The target is the Holliday junction resolvase RuvC from Flavobacteriales.

Target sequence: MNKPTKTFIGIDPDVDKSGVAFLSGNNLRLQNLKFFELFDYFKTLKKKGYNPVIYVECGFLNKSNWHKSTGKSAAFNAKIGERTGANFETAKKIVEMCEYLKLEHYKIKPTRKKINNDFFKNLTGLKIRTNQEQRDAYMLIHGR

Starting minibinder sequence: SEEELDRLKDRKEAIEAQVFEALLAGGPEILADHVNRGHIPLSDNQMFAELIVSASQQVAESGKYSEAEQRAFKDRMEQLHREYMETVRKINQ

Here is the predicted structure of the unmutated complex.
Amino acid sequence: MNKPTKTFIGIDPDVDKSGVAFLSGNNLRLQNLKFFELFDYFKTLKKKGYNPVIYVECGFLNKSNWHKSTGKSAAFNAKIGERTGANFETAKKIVEMCEYLKLEHYKIKPTRKKINNDFFKNLTGLKIRTNQEQRDAYMLIHGR
Amino acid sequence: SEEELDRLKDRKEAIEAQVFEALLAGGPEILADHVNRGHIPLSDNQMFAELIVSASQQVAESGKYSEAEQRAFKDRMEQLHREYMETVRKINQ
């Protein structure tokens, strides 16, 4: 008797397109999805009978040591601040999306580790090029 | 070619990693943290190029580095910036 295949989804939130990793058995799919594309994706998975467990990287769980800067760097640091706030809010809204759709999910604290394309190919056996958001999303569900 | 584009993307990621390492090793470590958390996204080439330039400025303004250290860091960042911009240009052709 075969055990039911568990389905895992890792999400690396981004204001523009989030990294999304789907793992079900040996079936690994990686993509980048805009916010409402992600919403439609979740609805499609539910309609197809998947019961995914979703892991969302949440930057707001690691309180920033962000300090206001002065001087010649101020404009760039203000841009960083805007992107930081937008990223935190995107993660919160993805969590709300999971709650609204009644999907099992976990908020994951960010780590400093990043995996390059070559290492990722060796890790997963994939032959295709990936981007960093896809790899970060997969690492949330690797080994589960 | 698809192979050449793949090599260019690998080179872009290698340059990004060298910038990240330089920020941690002797530059503004807080900028490395923002890269790591996606607040300076690797997909935003313009913002990443601005990071490389801003890092030298922050080293110069910090008061924590000798003139020799500031010059060495600036030279390193200028080299990485040139390589990054050329690589991005080739990718976008």

All structures and binding effects described here are computed rather than measured, so however plausible, they remain predictions.

We begin with I30D in helix 2 of the binder, where the isoleucine rests against target W66. The change appears inconsequential for predicted binding. The aspartate only grazes target H67, which suggests that the hydrophobic contact with W66 contributes little. The starting design remains the reference, the best design so far, on which each new mutant is built.

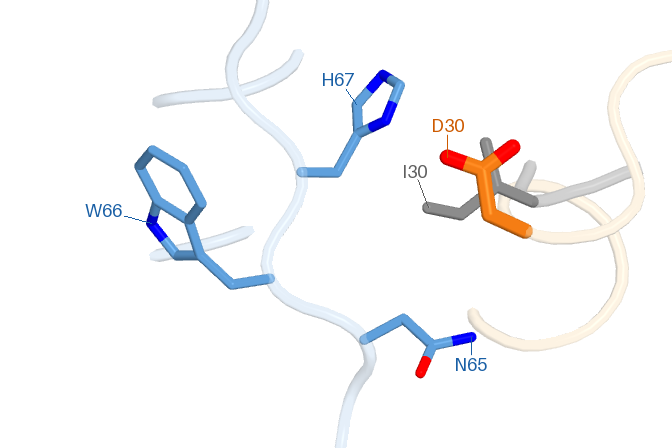
I30D near target N65, W66 and H67, with the old side chain in gray, the new one in orange and target residues in blue. Each close-up shows one of several predicted models, with close polar atoms joined by dashes; the text counts only contacts that most of the models share.

P41K replaces a proline that lies against target R83, in the binder loop between helices 2 and 3. Relative to the reference, it makes the modelled interaction neither stronger nor weaker. The lysine forms a salt bridge with target D12, hydrogen bonds to the P13 backbone and touches D14. Losses elsewhere, including the bridge from binder E29 to target R112, may offset these gains.

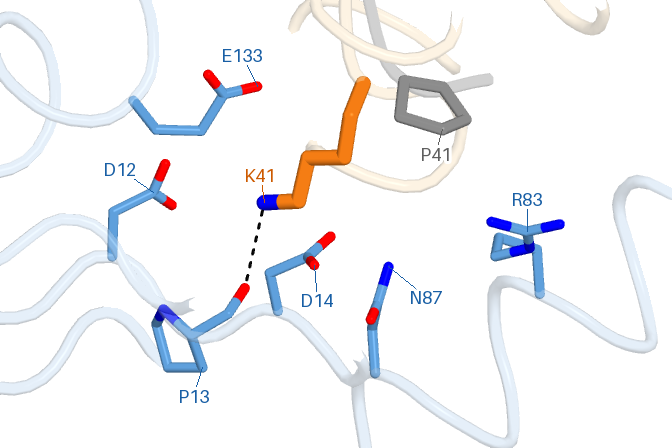
P41K with target D12, P13, D14 and R83.

E13K reverses the charge of a helix 1 glutamate that pairs with target R129 and R135. The prediction is greatly weakened binding. The mutant cannot be placed reliably on the target, so its contacts are unknown, but a lysine facing these arginines would probably turn attraction into repulsion.

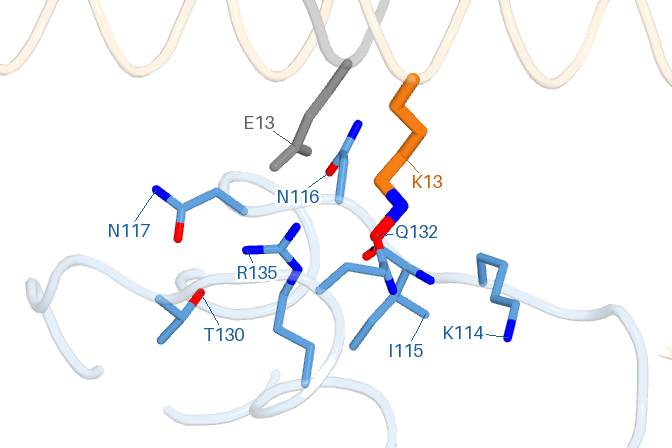
E13K with target N117, Q132 and R135.

E61D shortens a helix 3 glutamate that lies along target K72 and hydrogen bonds to its backbone and to S73. In this model, the binder appears no better or worse at binding. The aspartate keeps no lasting contact with the target, so those hydrogen bonds seem dispensable, perhaps because water can replace them.

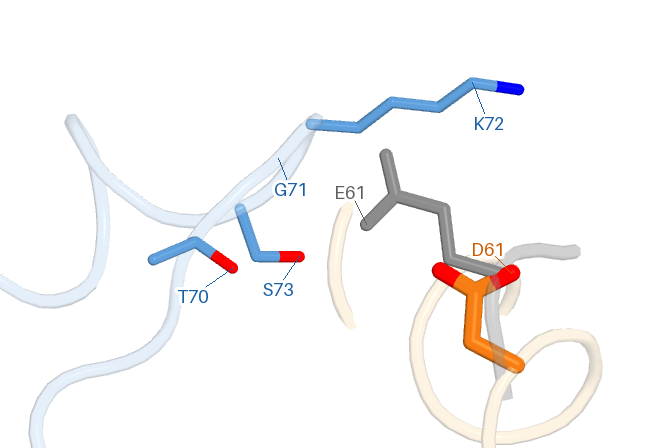
E61D beside the target loop from T70 to S73.

K9R alters a helix 1 lysine that leans on target R129. It appears to make little difference to predicted binding. The arginine also lies against R129, bringing positive charges together, and binder E29 loses its bridge to target R112. Either long side chain apparently serves about equally well.

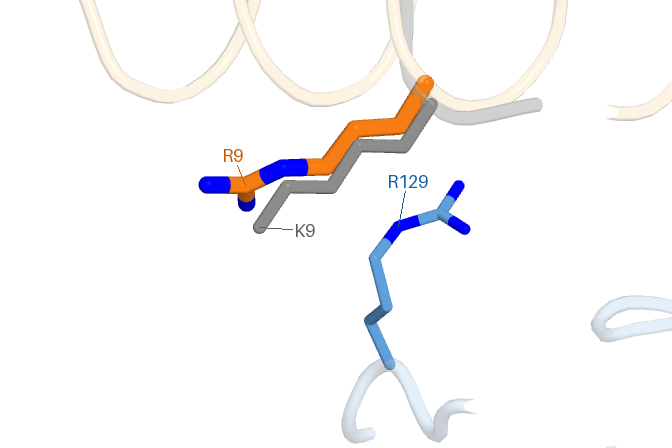
K9R beside target R129.

L42Y puts an aromatic ring in place of a loop leucine that contacts target Q132. The computed interaction is about as strong as that of the reference. Tyrosine preserves the Q132 contact, which may be why it is tolerated even though some contacts elsewhere disappear.

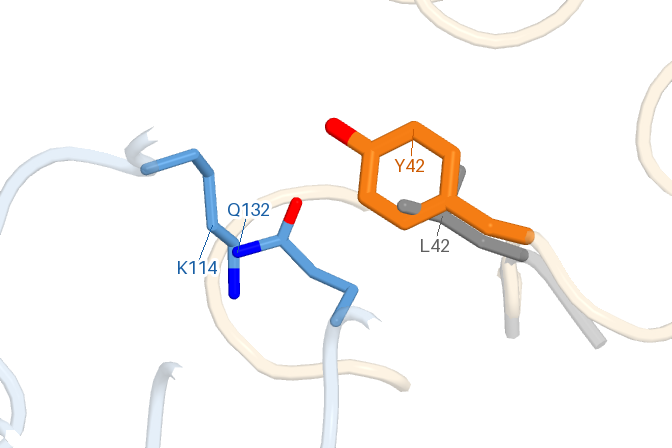
L42Y with target K114 and Q132.

R37D reverses a charge in helix 2, where the arginine hydrogen bonds to the backbone of target N62. Predicted binding is essentially unchanged. The aspartate touches target P110 instead, and the bridge from binder D44 to target R83 is lost. Neither of the lost polar interactions seems decisive.

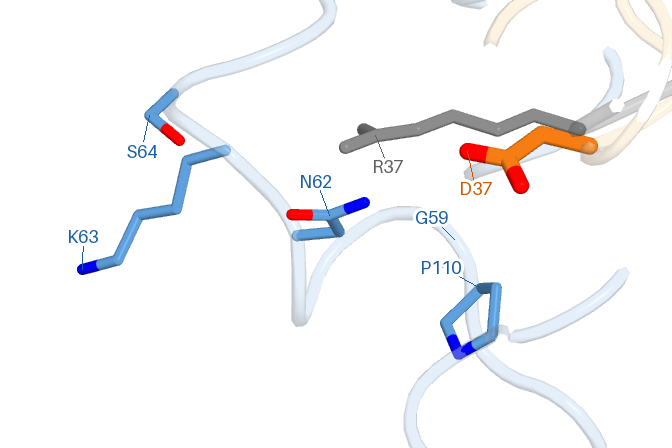
R37D with target N62, S64 and P110.

H39A trims a loop histidine that hydrogen bonds to target T84 and sits against T84, N87 and F88. In this model, it appears to leave the binder better at binding. The alanine nestles against target I80 and T84, while binder F20 and L24 gain contact with target R112 and binder N36 loses it. A small nonpolar side chain may let the surfaces settle together more comfortably. H39A is carried forward as the new reference.

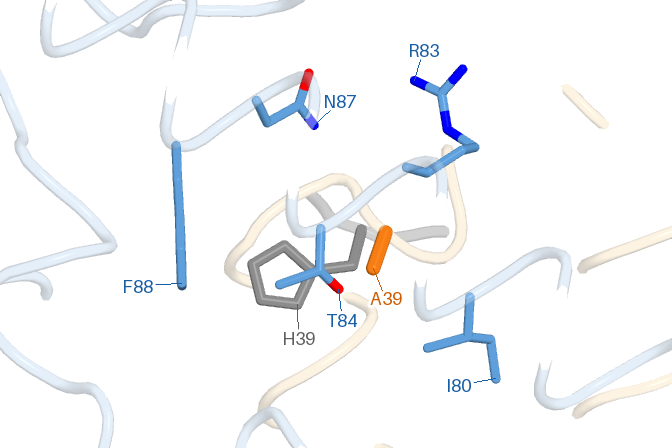
H39A with target I80, T84, N87 and F88.

N36K replaces a helix 2 asparagine that hydrogen bonds to target K114 and the T111 backbone. It appears detrimental to predicted binding. The lysine gains a salt bridge to target D136 and a hydrogen bond to the K113 backbone, but its charge sits close to K114. Repulsion or added bulk may outweigh the new bonds.

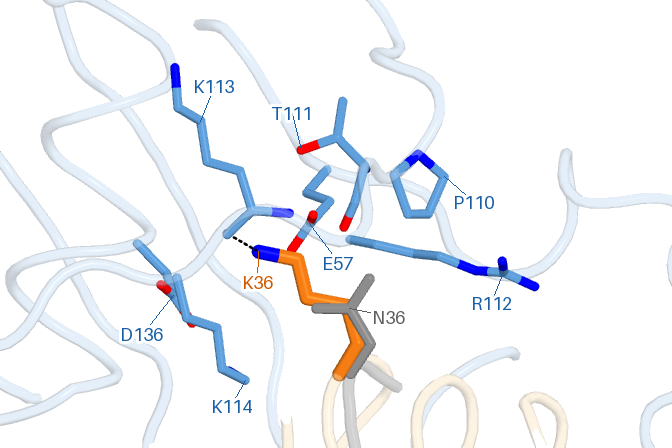
N36K with target T111, K113, K114 and D136.

D10E lengthens a helix 1 aspartate that pairs with target R129 and lies near the negatively charged target D118. Relative to the reference, it makes the modelled interaction much weaker. The glutamate retains both neighbors and adds a hydrogen bond to target N117, so the contacts do not explain the drop. The site may have little tolerance for extra length, even with the charge conserved.

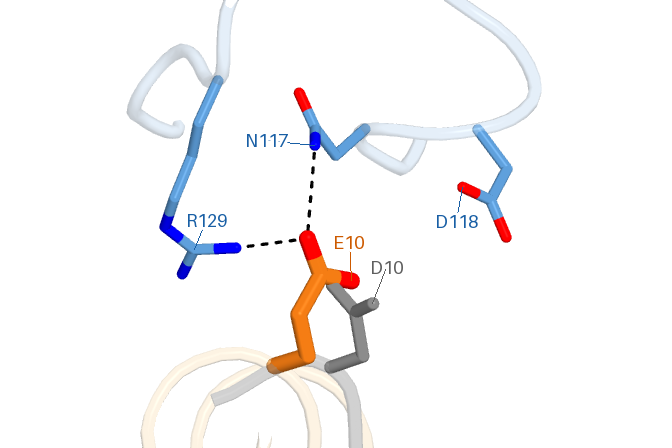
D10E with target N117, D118 and R129.

E13S substitutes a small neutral residue for the glutamate that bridges to target R129 and R135. The prediction is weakened binding. Serine scarcely reaches R135, and the binder shifts on the target, with binder K9 parting from target R129 and binder F20 from target R112. The glutamate's salt bridges probably help hold helix 1 in place.

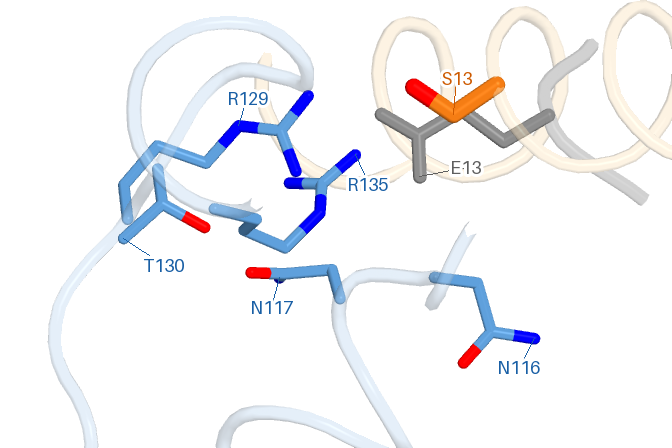
E13S with target N117, R129 and R135.

I30E changes the helix 2 isoleucine, which in the current reference touches target N65 and T70. In this model, the binder appears worse at binding. The glutamate finds no stable partner, and the backbone of binder G38 loses its hydrogen bond to target R83. Since aspartate is tolerated here in the starting design, charge alone is an unlikely explanation; length or the altered surroundings may matter.

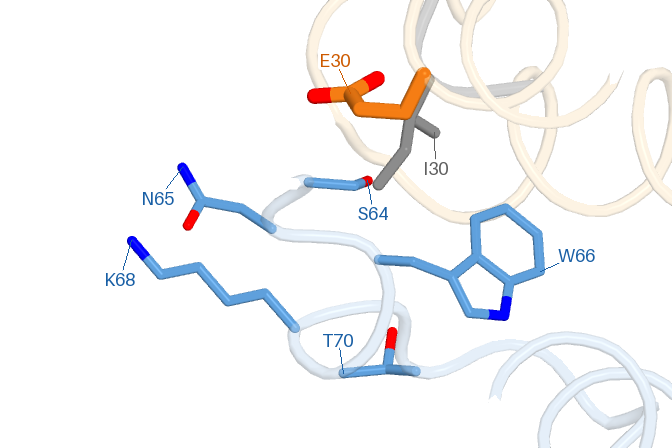
I30E with target N65, W66, K68 and T70.

A39E introduces an acid where the loop alanine meets target I80 and T84. It appears to harm predicted binding. Like the original histidine, glutamate hydrogen bonds to T84 but lacks the I80 contact, and binder R37 also loses its hold on target N62 and F88. Taken together, the variants suggest that a small, close fit matters more here than a hydrogen bond.

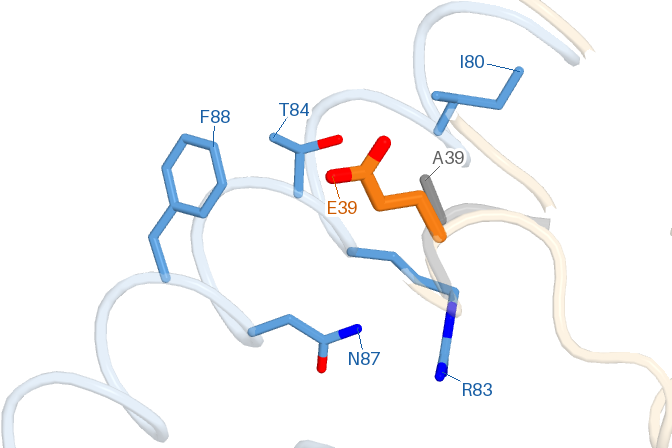
A39E with target I80, T84 and F88.

L31Q places a polar amide in helix 2, where leucine rests on target T70. The computed interaction is weaker than that of the reference. Glutamine only brushes target F76 and N77, the binder moves, and the backbone of binder G38 gives up its hydrogen bonds to target R83 and N87. The nonpolar leucine probably helps seat this helix and the loop after it.

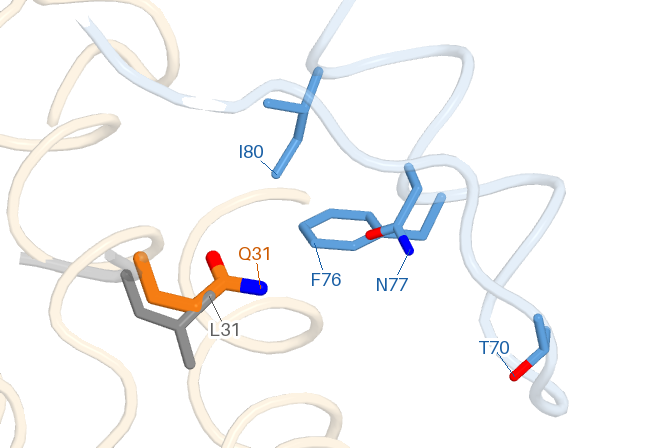
L31Q with target T70, F76, N77 and I80.

N36R returns to the asparagine that bonds to target K114 and the T111 backbone. Predicted binding falls relative to the reference. The arginine bridges to target E57 and D136 and hydrogen bonds to the T111 and K113 backbones, yet it too approaches K114. As with lysine, a long positive side chain seems to cost more than its contacts repay.

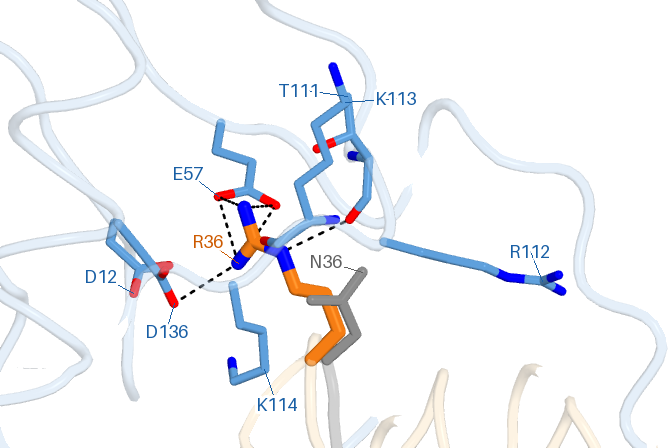
N36R with target E57, T111, K113, K114 and D136.

E13I puts a branched hydrophobic residue in place of the glutamate paired with target R129 and R135. In this model, it appears to leave the binder far worse at binding. No trustworthy bound arrangement emerges. The likely reason is that isoleucine offers the arginines neither a countercharge nor a side-chain hydrogen bond.

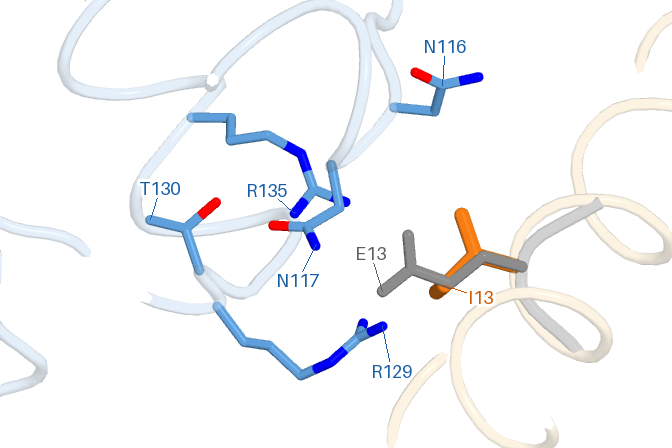
E13I overlaid on the reference's pose, with target N117, R129 and R135.

Q57E adds a negative charge in helix 3, where the glutamine lies against target K72. It appears beneficial to predicted binding. The glutamate makes only glancing contact with K72, binder I40 gains contact with target F76, and binder D6 loses its salt bridge and hydrogen bond to target R129. These contacts do not clearly explain the gain, though longer-range attraction to the target's lysine-bearing loop is possible. The reference is now H39A/Q57E.

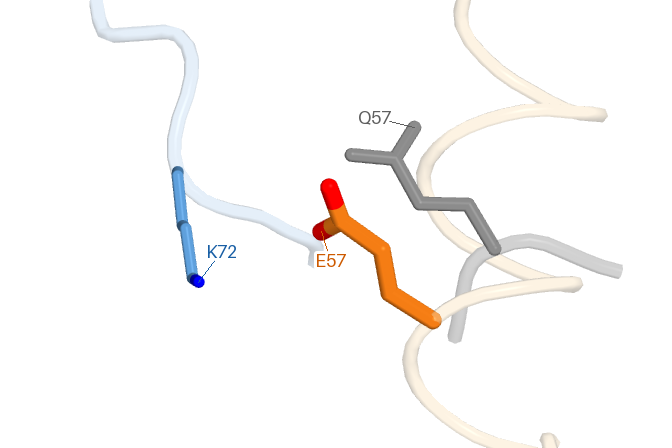
Q57E beside target K72.

E13A cuts the glutamate that engages target R129 and R135 back to a methyl group. Relative to the reference, it makes the modelled interaction much weaker. Alanine holds no persistent contact, and gains elsewhere around target T111 and R112 do not compensate. With positive, polar, hydrophobic and small replacements all faring worse, the missing carboxylate is the likely common cause.

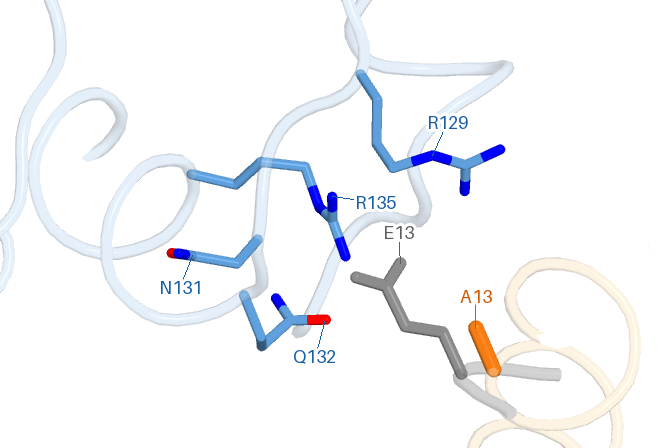
E13A with target R129, Q132 and R135.

I30D is now made on H39A/Q57E, where the isoleucine contacts target K68. The prediction is essentially unchanged binding, and the change is not kept. The aspartate has no steady partner. The isoleucine's own partners vary from one reference to the next, which suggests a peripheral position.

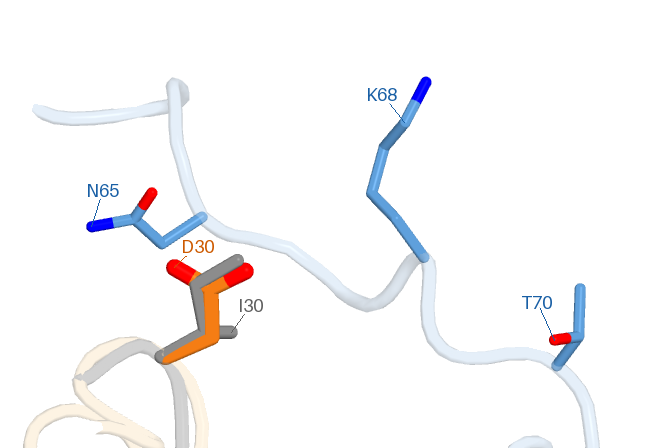
I30D with target N65, K68 and T70.

The best design overall is H39A/Q57E, which is predicted to bind far better than the starting design.

Its sequence: SEEELDRLKDRKEAIEAQVFEALLAGGPEILADHVNRGAIPLSDNQMFAELIVSASEQVAESGKYSEAEQRAFKDRMEQLHREYMETVRKINQ

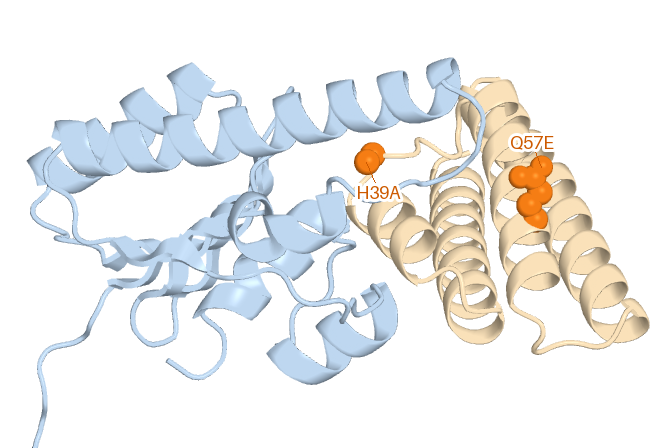
The whole complex, with the target in pale blue, the binder in pale orange and the H39A/Q57E side chains as orange spheres.

Against this target, the predictions favor acidic side chains placed precisely against its arginines. Binder E13 should stay a glutamate, paired with target R129 and R135, and binder D10 should stay an aspartate beside R129, since even glutamate is heavily penalized there. Binder E29 and D33 pair with target R112, although neither is changed directly and the E29 bridge can disappear without a net predicted cost. At binder position 57, near target K72, glutamate is preferred to glutamine.

The predictions also favor nonpolar contact along the target helix bearing F76, I80 and T84. This means leucine at binder position 31 and a small alanine at 39, with the untested I40 and M47 also covering F76. Binder position 36 does better with a compact, neutral asparagine than with lysine or arginine. Binder positions 9, 37, 41, 42 and 61 accept the replacements tried without benefit, and position 30 accepts aspartate but not glutamate.

What the predictions disfavor is removing the acid at binder position 13, lengthening it at 10, putting polar side chains at 31 or 39, and bringing a long positive side chain up to target K114, even when it adds salt bridges.